Phosphoribosyl-ATP diphosphatase presented a site where oily and charged side chains lay close together, spread over several helices and a loop. A binder had to cover the nonpolar surface while compensating for any polar groups it cut off from water.

Target sequence: MSQIFKELEQMIAERQKQNEPRFYTCRLLTEGTLVERKVNEEAYELIEAAFKGQRGDILYEATDLIFHFLVLLRKYGISLEEIEKELRKRRKDHENR

Starting minibinder, 63 residues: MKKMTLEEMQAIIEAILRKSPGHSTARKFRRKLEEHADDLDDPAVNLFMQLLLAIAVASFLSQ

Folding the sequences together gives this model.
Amino acid sequence: MSQIFKELEQMIAERQKQNEPRFYTCRLLTEGTLVERKVNEEAYELIEAAFKGQRGDILYEATDLIFHFLVLLRKYGISLEEIEKELRKRRKDHENR
Amino acid sequence: MKKMTLEEMQAIIEAILRKSPGHSTARKFRRKLEEHADDLDDPAVNLFMQLLLAIAVASFLSQ
């Protein structure tokens, strides 16, 4: 689980370094608003699958969304490590109230 | 994870659809594979597509 997300993050970062337009990942990272539109589209499809209640479709659309979400984070220079640190900080602040 | 070819992914999904033509998740995957048929040499896309295929297979086997 955590390892598979880190593997995807690493593969996306490698594609970013190569910056070869023939790779879909590179097009997501560089073309205008492409990845932002894909995240929005996949979020809508996930919600639609959730309304229908079919577990396989929900898992499918969630996975599709997560992939594009990871590419979006990379486009803006945000790592999974930064996300983890932010979540731990928010949890600690809540516990100290 | 070992890279999969377009032909290998197609064979699996078409076998599912021959037995269950209306299977929602398998139909979603077939469309996604058509969209990315020329993108599978991108290792990130290849892994991503393999994960989606695994979900479609698991969905089919659970029915």

All structures and outcomes here were computed, and none was confirmed by experiment. Each mutant carried one substitution in the binder and was compared with the parent sequence, meaning the best design up to that point. The binder met the target through its second and third helices and the loop between them.

## Lys28 to tryptophan

With tryptophan in place of Lys28, in the binder's second helix, the mutant ranked far lower. The lysine had lain against target Asp57 and Tyr60, with a backbone hydrogen bond to Tyr60 and a salt bridge to target Glu61. A bulky, neutral ring could not supply that charge, but the mutant could not be placed reliably on the target, so its contacts remained unknown.

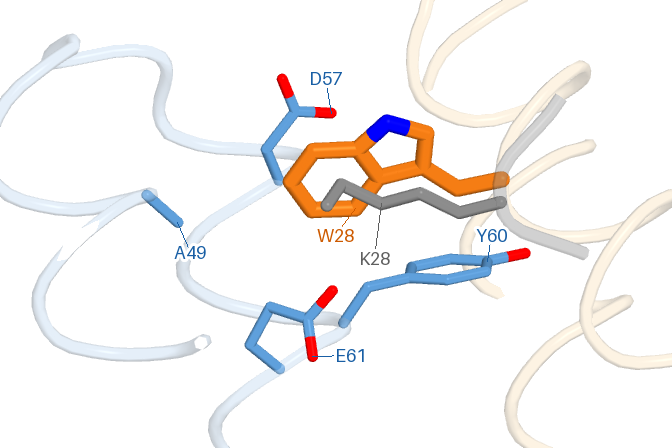
Tryptophan (orange) in place of binder Lys28 (gray), with target Asp57, Tyr60 and Glu61 in blue. These views use one predicted model apiece and draw its polar contacts as dashes; some don't hold up in repeat predictions, and the text doesn't count them.

## Val45 to phenylalanine

Phenylalanine in place of Val45, in the third helix, ranked far higher and was carried forward. Valine had touched target Tyr24, whereas the ring reached both Tyr24 and target Phe67. Bridging these aromatic side chains probably filled space that valine had left open. Nearby contacts also shifted: binder Lys32 settled against target Tyr60 and lost its salt bridge to target Glu42.

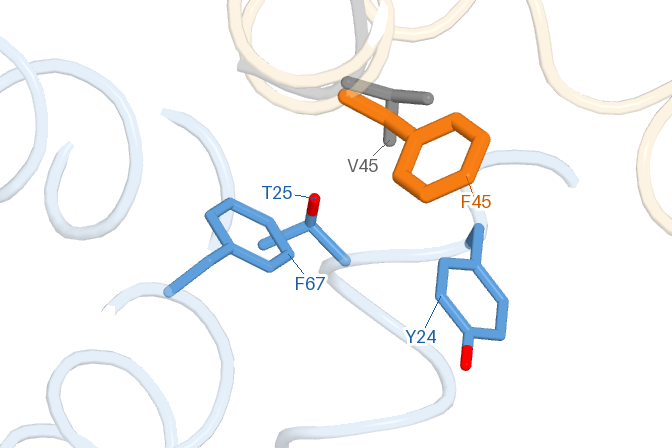
Phenylalanine in place of binder Val45, with target Tyr24, Thr25 and Phe67.

## Leu52 to glycine

The mutant with glycine in place of Leu52 ranked lower than the new parent sequence. From the third helix, leucine had covered target Tyr60 and Thr63, while glycine only grazed Tyr60. Lost nonpolar packing was a likely cause, and the flexibility of glycine may also have loosened the helix.

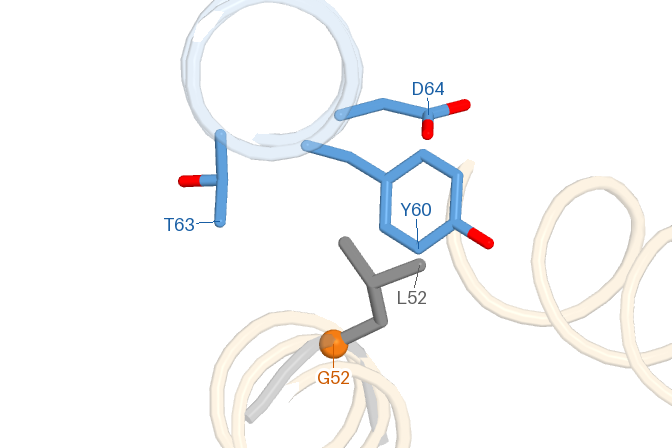
Glycine in place of binder Leu52, beside target Tyr60, Thr63 and Asp64.

## Phe29 to leucine

Leucine in place of Phe29, in the second helix, left the ranking about the same, and phenylalanine stayed. Either side chain rested on target Tyr60. This suggested that a sizeable nonpolar group was enough here, even against an aromatic partner.

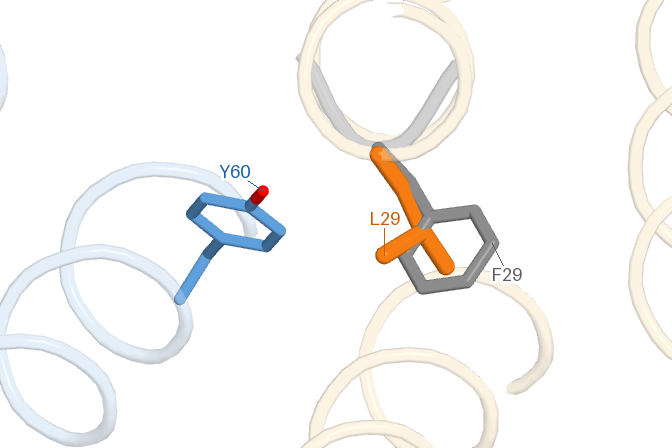
Leucine in place of binder Phe29, next to target Tyr60.

## Lys28 to asparagine

Asparagine in place of Lys28 ranked lower. The shorter residue preserved the packing and backbone hydrogen bond with target Tyr60, but gave up the contact with target Asp57 and the salt bridge to target Glu61. Taken with the tryptophan mutant, this implied that a long, flexible, positive side chain suited this acidic stretch.

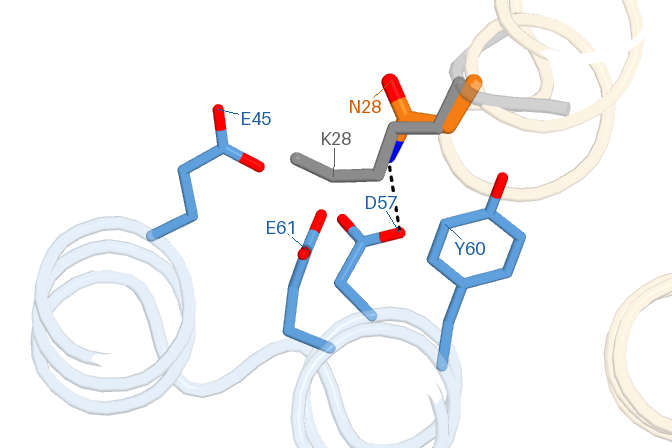
Asparagine in place of binder Lys28, with target Asp57, Tyr60 and Glu61.

## Pro43 to tryptophan

At the start of the third helix, tryptophan in place of Pro43 ranked far lower. Proline had nestled against target Arg15 and Phe23, whereas tryptophan met target Met11 instead. Farther away, binder Lys28 lost its backbone hydrogen bond to target Tyr60, and binder Lys32 its packing on that ring. The substitution appeared to disturb the fit well beyond its own position.

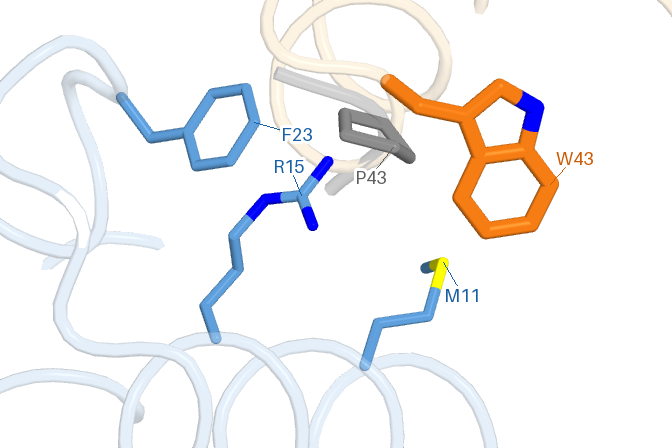
Tryptophan in place of binder Pro43, with target Met11, Arg15 and Phe23.

## Pro43 to alanine

Alanine in place of Pro43 also ranked far lower. It found no consistent partner on the target, and the binder shifted position. Since a small replacement and a large one both fared badly, crowding alone was an unlikely explanation. Proline's ring probably mattered for its fit against target Arg15 and Phe23, for restraining the backbone where loop became helix, or for both.

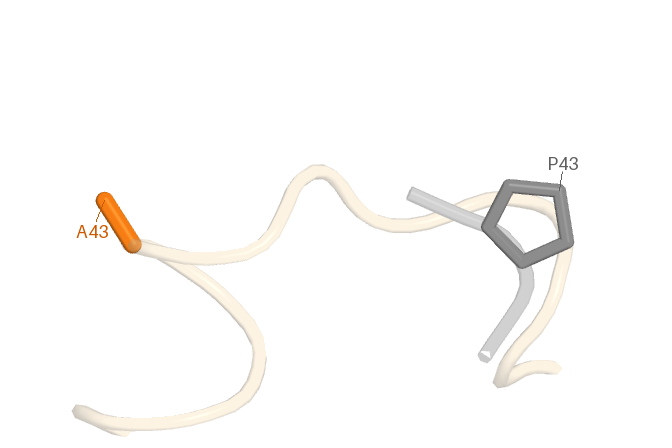
Alanine in place of binder Pro43, with the earlier binder superimposed on the new pose and no target residue near enough to be drawn.

## Asp41 to valine

In the binder's loop, valine in place of Asp41 ranked higher and joined the parent sequence. Aspartate had formed a salt bridge with target Arg22 and touched target Phe23; valine kept only the Phe23 contact. Exposed salt bridges often contribute little because water already solvates their charges well, so a nonpolar neighbor for the aromatic ring may have been worth more.

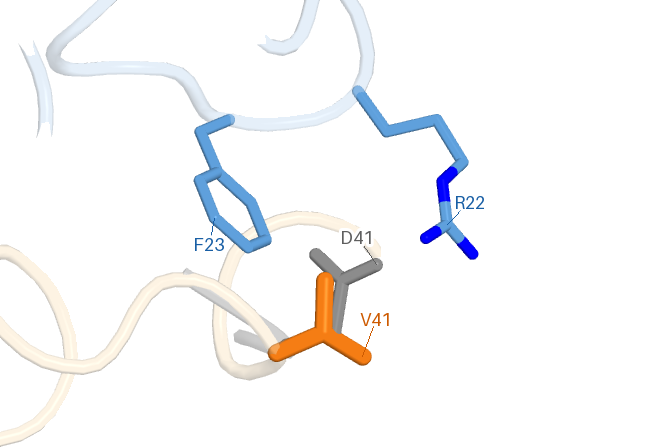
Valine in place of binder Asp41, beside target Arg22 and Phe23.

## Ala44 to glutamate

With glutamate in place of Ala44, early in the third helix, the design ranked far lower. Alanine had sat against target Met11 and Arg15. Glutamate still touched Met11 and formed a salt bridge with Arg15, but binder Pro43 lost contact with that arginine, and binder Leu47 with target Leu8. The ion pair apparently did not repay the disturbed packing and the cost of bringing a charge beside nonpolar surface.

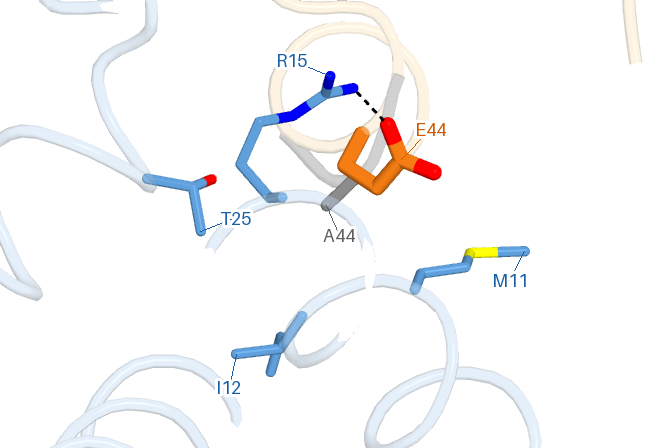
Glutamate in place of binder Ala44, with target Met11, Ile12, Arg15 and Thr25.

## Leu51 to valine

Valine in place of Leu51, in the third helix, ranked lower. Leucine had packed against target Ile4, while valine merely brushed target Ile4 and Thr63. Valine was probably too short to maintain the packing, and its branching next to the backbone is also less favorable in a helix.

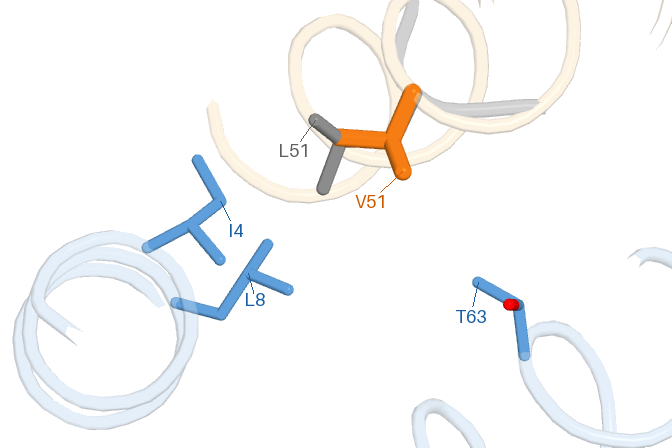
Valine in place of binder Leu51, with target Ile4, Leu8 and Thr63.

## Ser59 to asparagine

Late in the third helix, asparagine in place of Ser59 ranked far lower. Serine had made only glancing contact with target Gly56. Asparagine hydrogen-bonded to target Asp57, but the binder moved, and its Ser24 and the backbone of its Thr25 lost their hydrogen bonds to the same aspartate. The new bond may have competed with a better arrangement already in place.

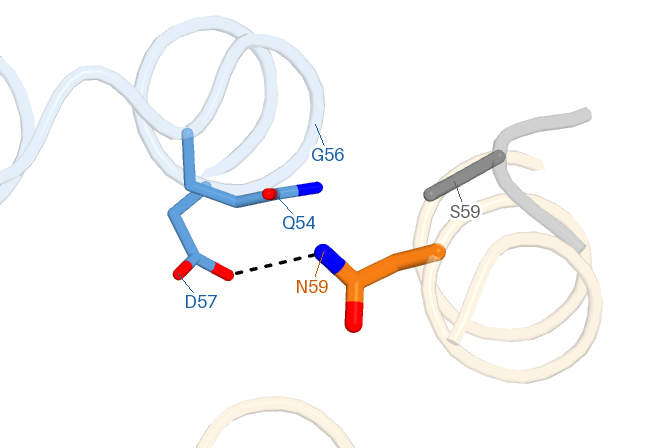
Asparagine in place of binder Ser59, with target Gln54, Gly56 and Asp57.

## Thr25 to tryptophan

The mutant carrying tryptophan in place of Thr25, in the second helix, ranked far lower. Threonine had hydrogen-bonded to both the side chain and the backbone of target Asp57 while lying against target Gly56 and Tyr60. Tryptophan retained that packing but none of the hydrogen bonds, which pointed to the small hydroxyl-bearing residue as a polar anchor.

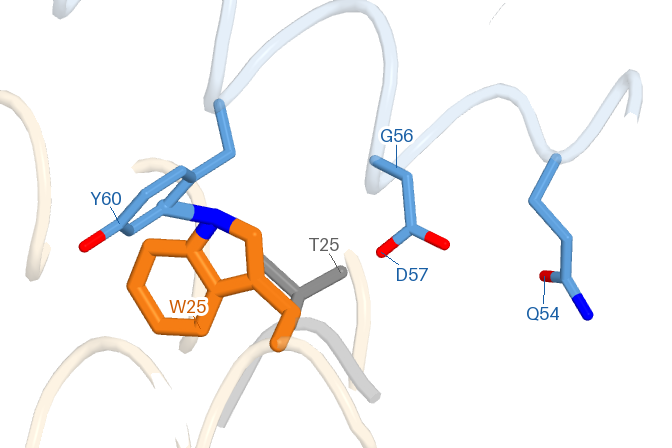
Tryptophan in place of binder Thr25, beside target Gly56, Asp57 and Tyr60.

## Leu51 to arginine

Arginine in place of Leu51 ranked far lower. It reached target Ile4, as leucine had, but binder Leu47 parted from target Leu8, and binder Thr25 from target Gly56. A charged group was probably unwelcome on this oily patch. Together, the valine and arginine mutants suggested that the position needed both reach and nonpolar character.

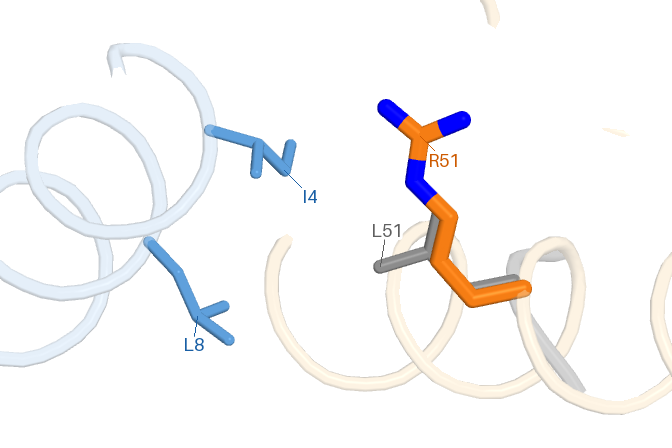
Arginine in place of binder Leu51, with target Ile4 and Leu8.

## Lys32 to asparagine

With asparagine in place of Lys32, in the second helix, the mutant ranked far lower. Lysine had leaned on target Tyr60 and formed a salt bridge with target Asp64, while asparagine scarcely reached either. Binder Thr25 also lost some of its hydrogen bonding to target Asp57. Lysine seemed to serve through its hydrocarbon stem as well as its charged tip, and a short amide could replace neither.

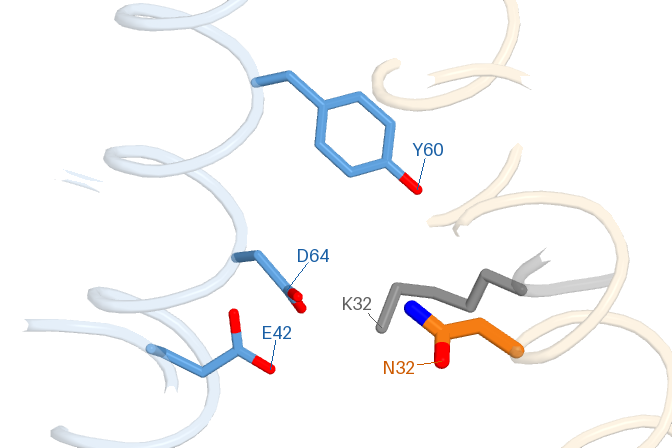
Asparagine in place of binder Lys32, with target Glu42, Tyr60 and Asp64.

## Leu47 to glutamate

In the third helix, glutamate in place of Leu47 ranked lower. Leucine had spanned target Ile4, Leu8 and Met11, but glutamate held only Met11, and binder Leu51 also came away from target Ile4. The carboxylate was presumably a poor match for this nonpolar face of the target's first helix.

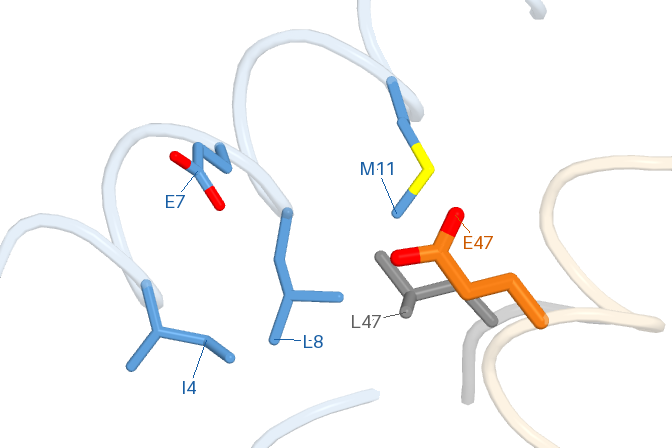
Glutamate in place of binder Leu47, with target Ile4, Glu7, Leu8 and Met11.

## Ala44 to valine

Valine in place of Ala44 ranked about level with the parent sequence and was not kept. It preserved alanine's contacts with target Met11 and Arg15 and added target Phe67. Losses elsewhere may have offset this, as binder Thr25 left target Gly56 and binder Leu51 left target Ile4. Modest nonpolar bulk thus seemed acceptable where the longer, charged glutamate had not been.

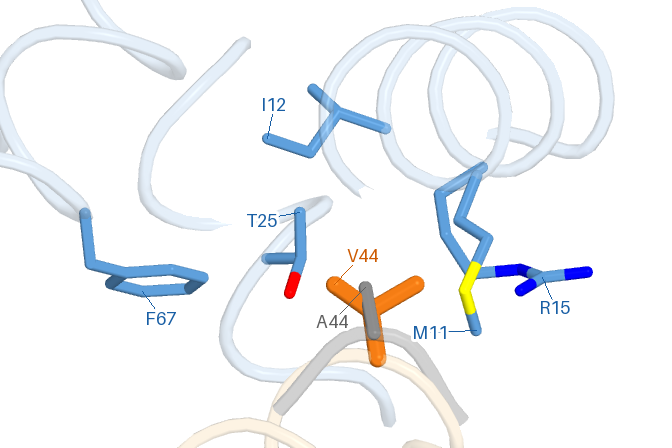
Valine in place of binder Ala44, with target Met11, Arg15 and Phe67.

## Phe48 to histidine

Histidine in place of Phe48, in the third helix, ranked higher and was kept. Like phenylalanine, it packed against target Thr63, Asp64 and Phe67, but it also hydrogen-bonded to Asp64. Binder Lys32 regained its salt bridge to target Glu42, and binder Leu52 came against target Asp64. Histidine probably helped by giving the carboxylate a polar partner while preserving the packing of a flat ring.

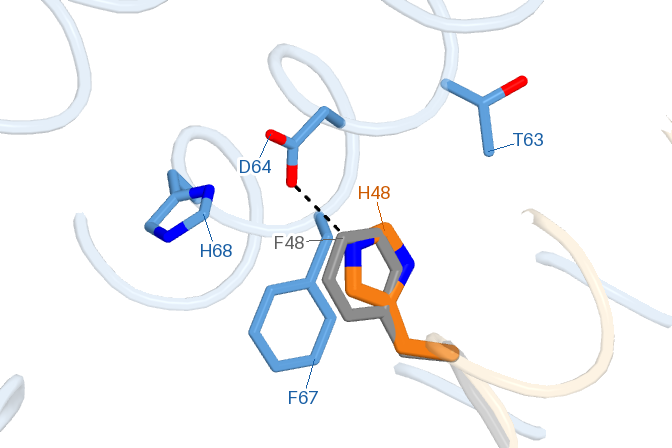
Histidine in place of binder Phe48, with target Thr63, Asp64, Phe67 and His68.

## What the predictions favored

The best design combined phenylalanine in place of Val45, valine in place of Asp41 and histidine in place of Phe48. It ranked far higher than the starting design, and its interface was predicted with confidence.

Final sequence: MKKMTLEEMQAIIEAILRKSPGHSTARKFRRKLEEHADDLVDPAFNLHMQLLLAIAVASFLSQ

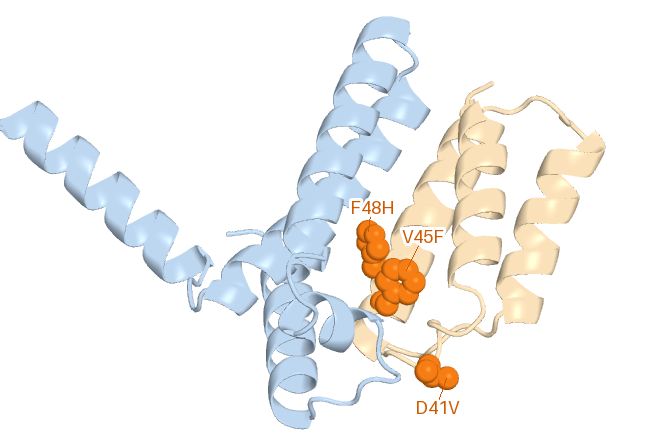
The whole final complex, with the target in pale blue, the binder in pale orange and its substituted side chains Val41, Phe45 and His48 as orange spheres.

Against the target's nonpolar surface, the predictions favored an aromatic ring at binder position 45 to reach target Tyr24 and Phe67, leucines at 47 and 51 for the face around target Ile4 and Leu8, and leucine at 52 over target Tyr60 and Thr63. Beside target Phe23, they favored valine at binder position 41 and proline at 43. Binder positions 29 and 44 each tolerated another nonpolar residue.

Against the acidic surface, they favored threonine at binder position 25 to hydrogen-bond with target Asp57, lysines at 28 and 32 to pair with target Glu61 and Asp64, and histidine at 48 to both cover and hydrogen-bond to that same Asp64.

The binder changes to avoid were glutamate at 44 or 47, arginine at 51, shorter side chains at 28, 32, 51 or 52, tryptophan at 25 or 28, asparagine at 59, and loss of the proline at 43. Among these mutants, a new polar contact was favored when the surrounding fit survived, and disfavored when it came at the expense of existing packing or hydrogen bonds.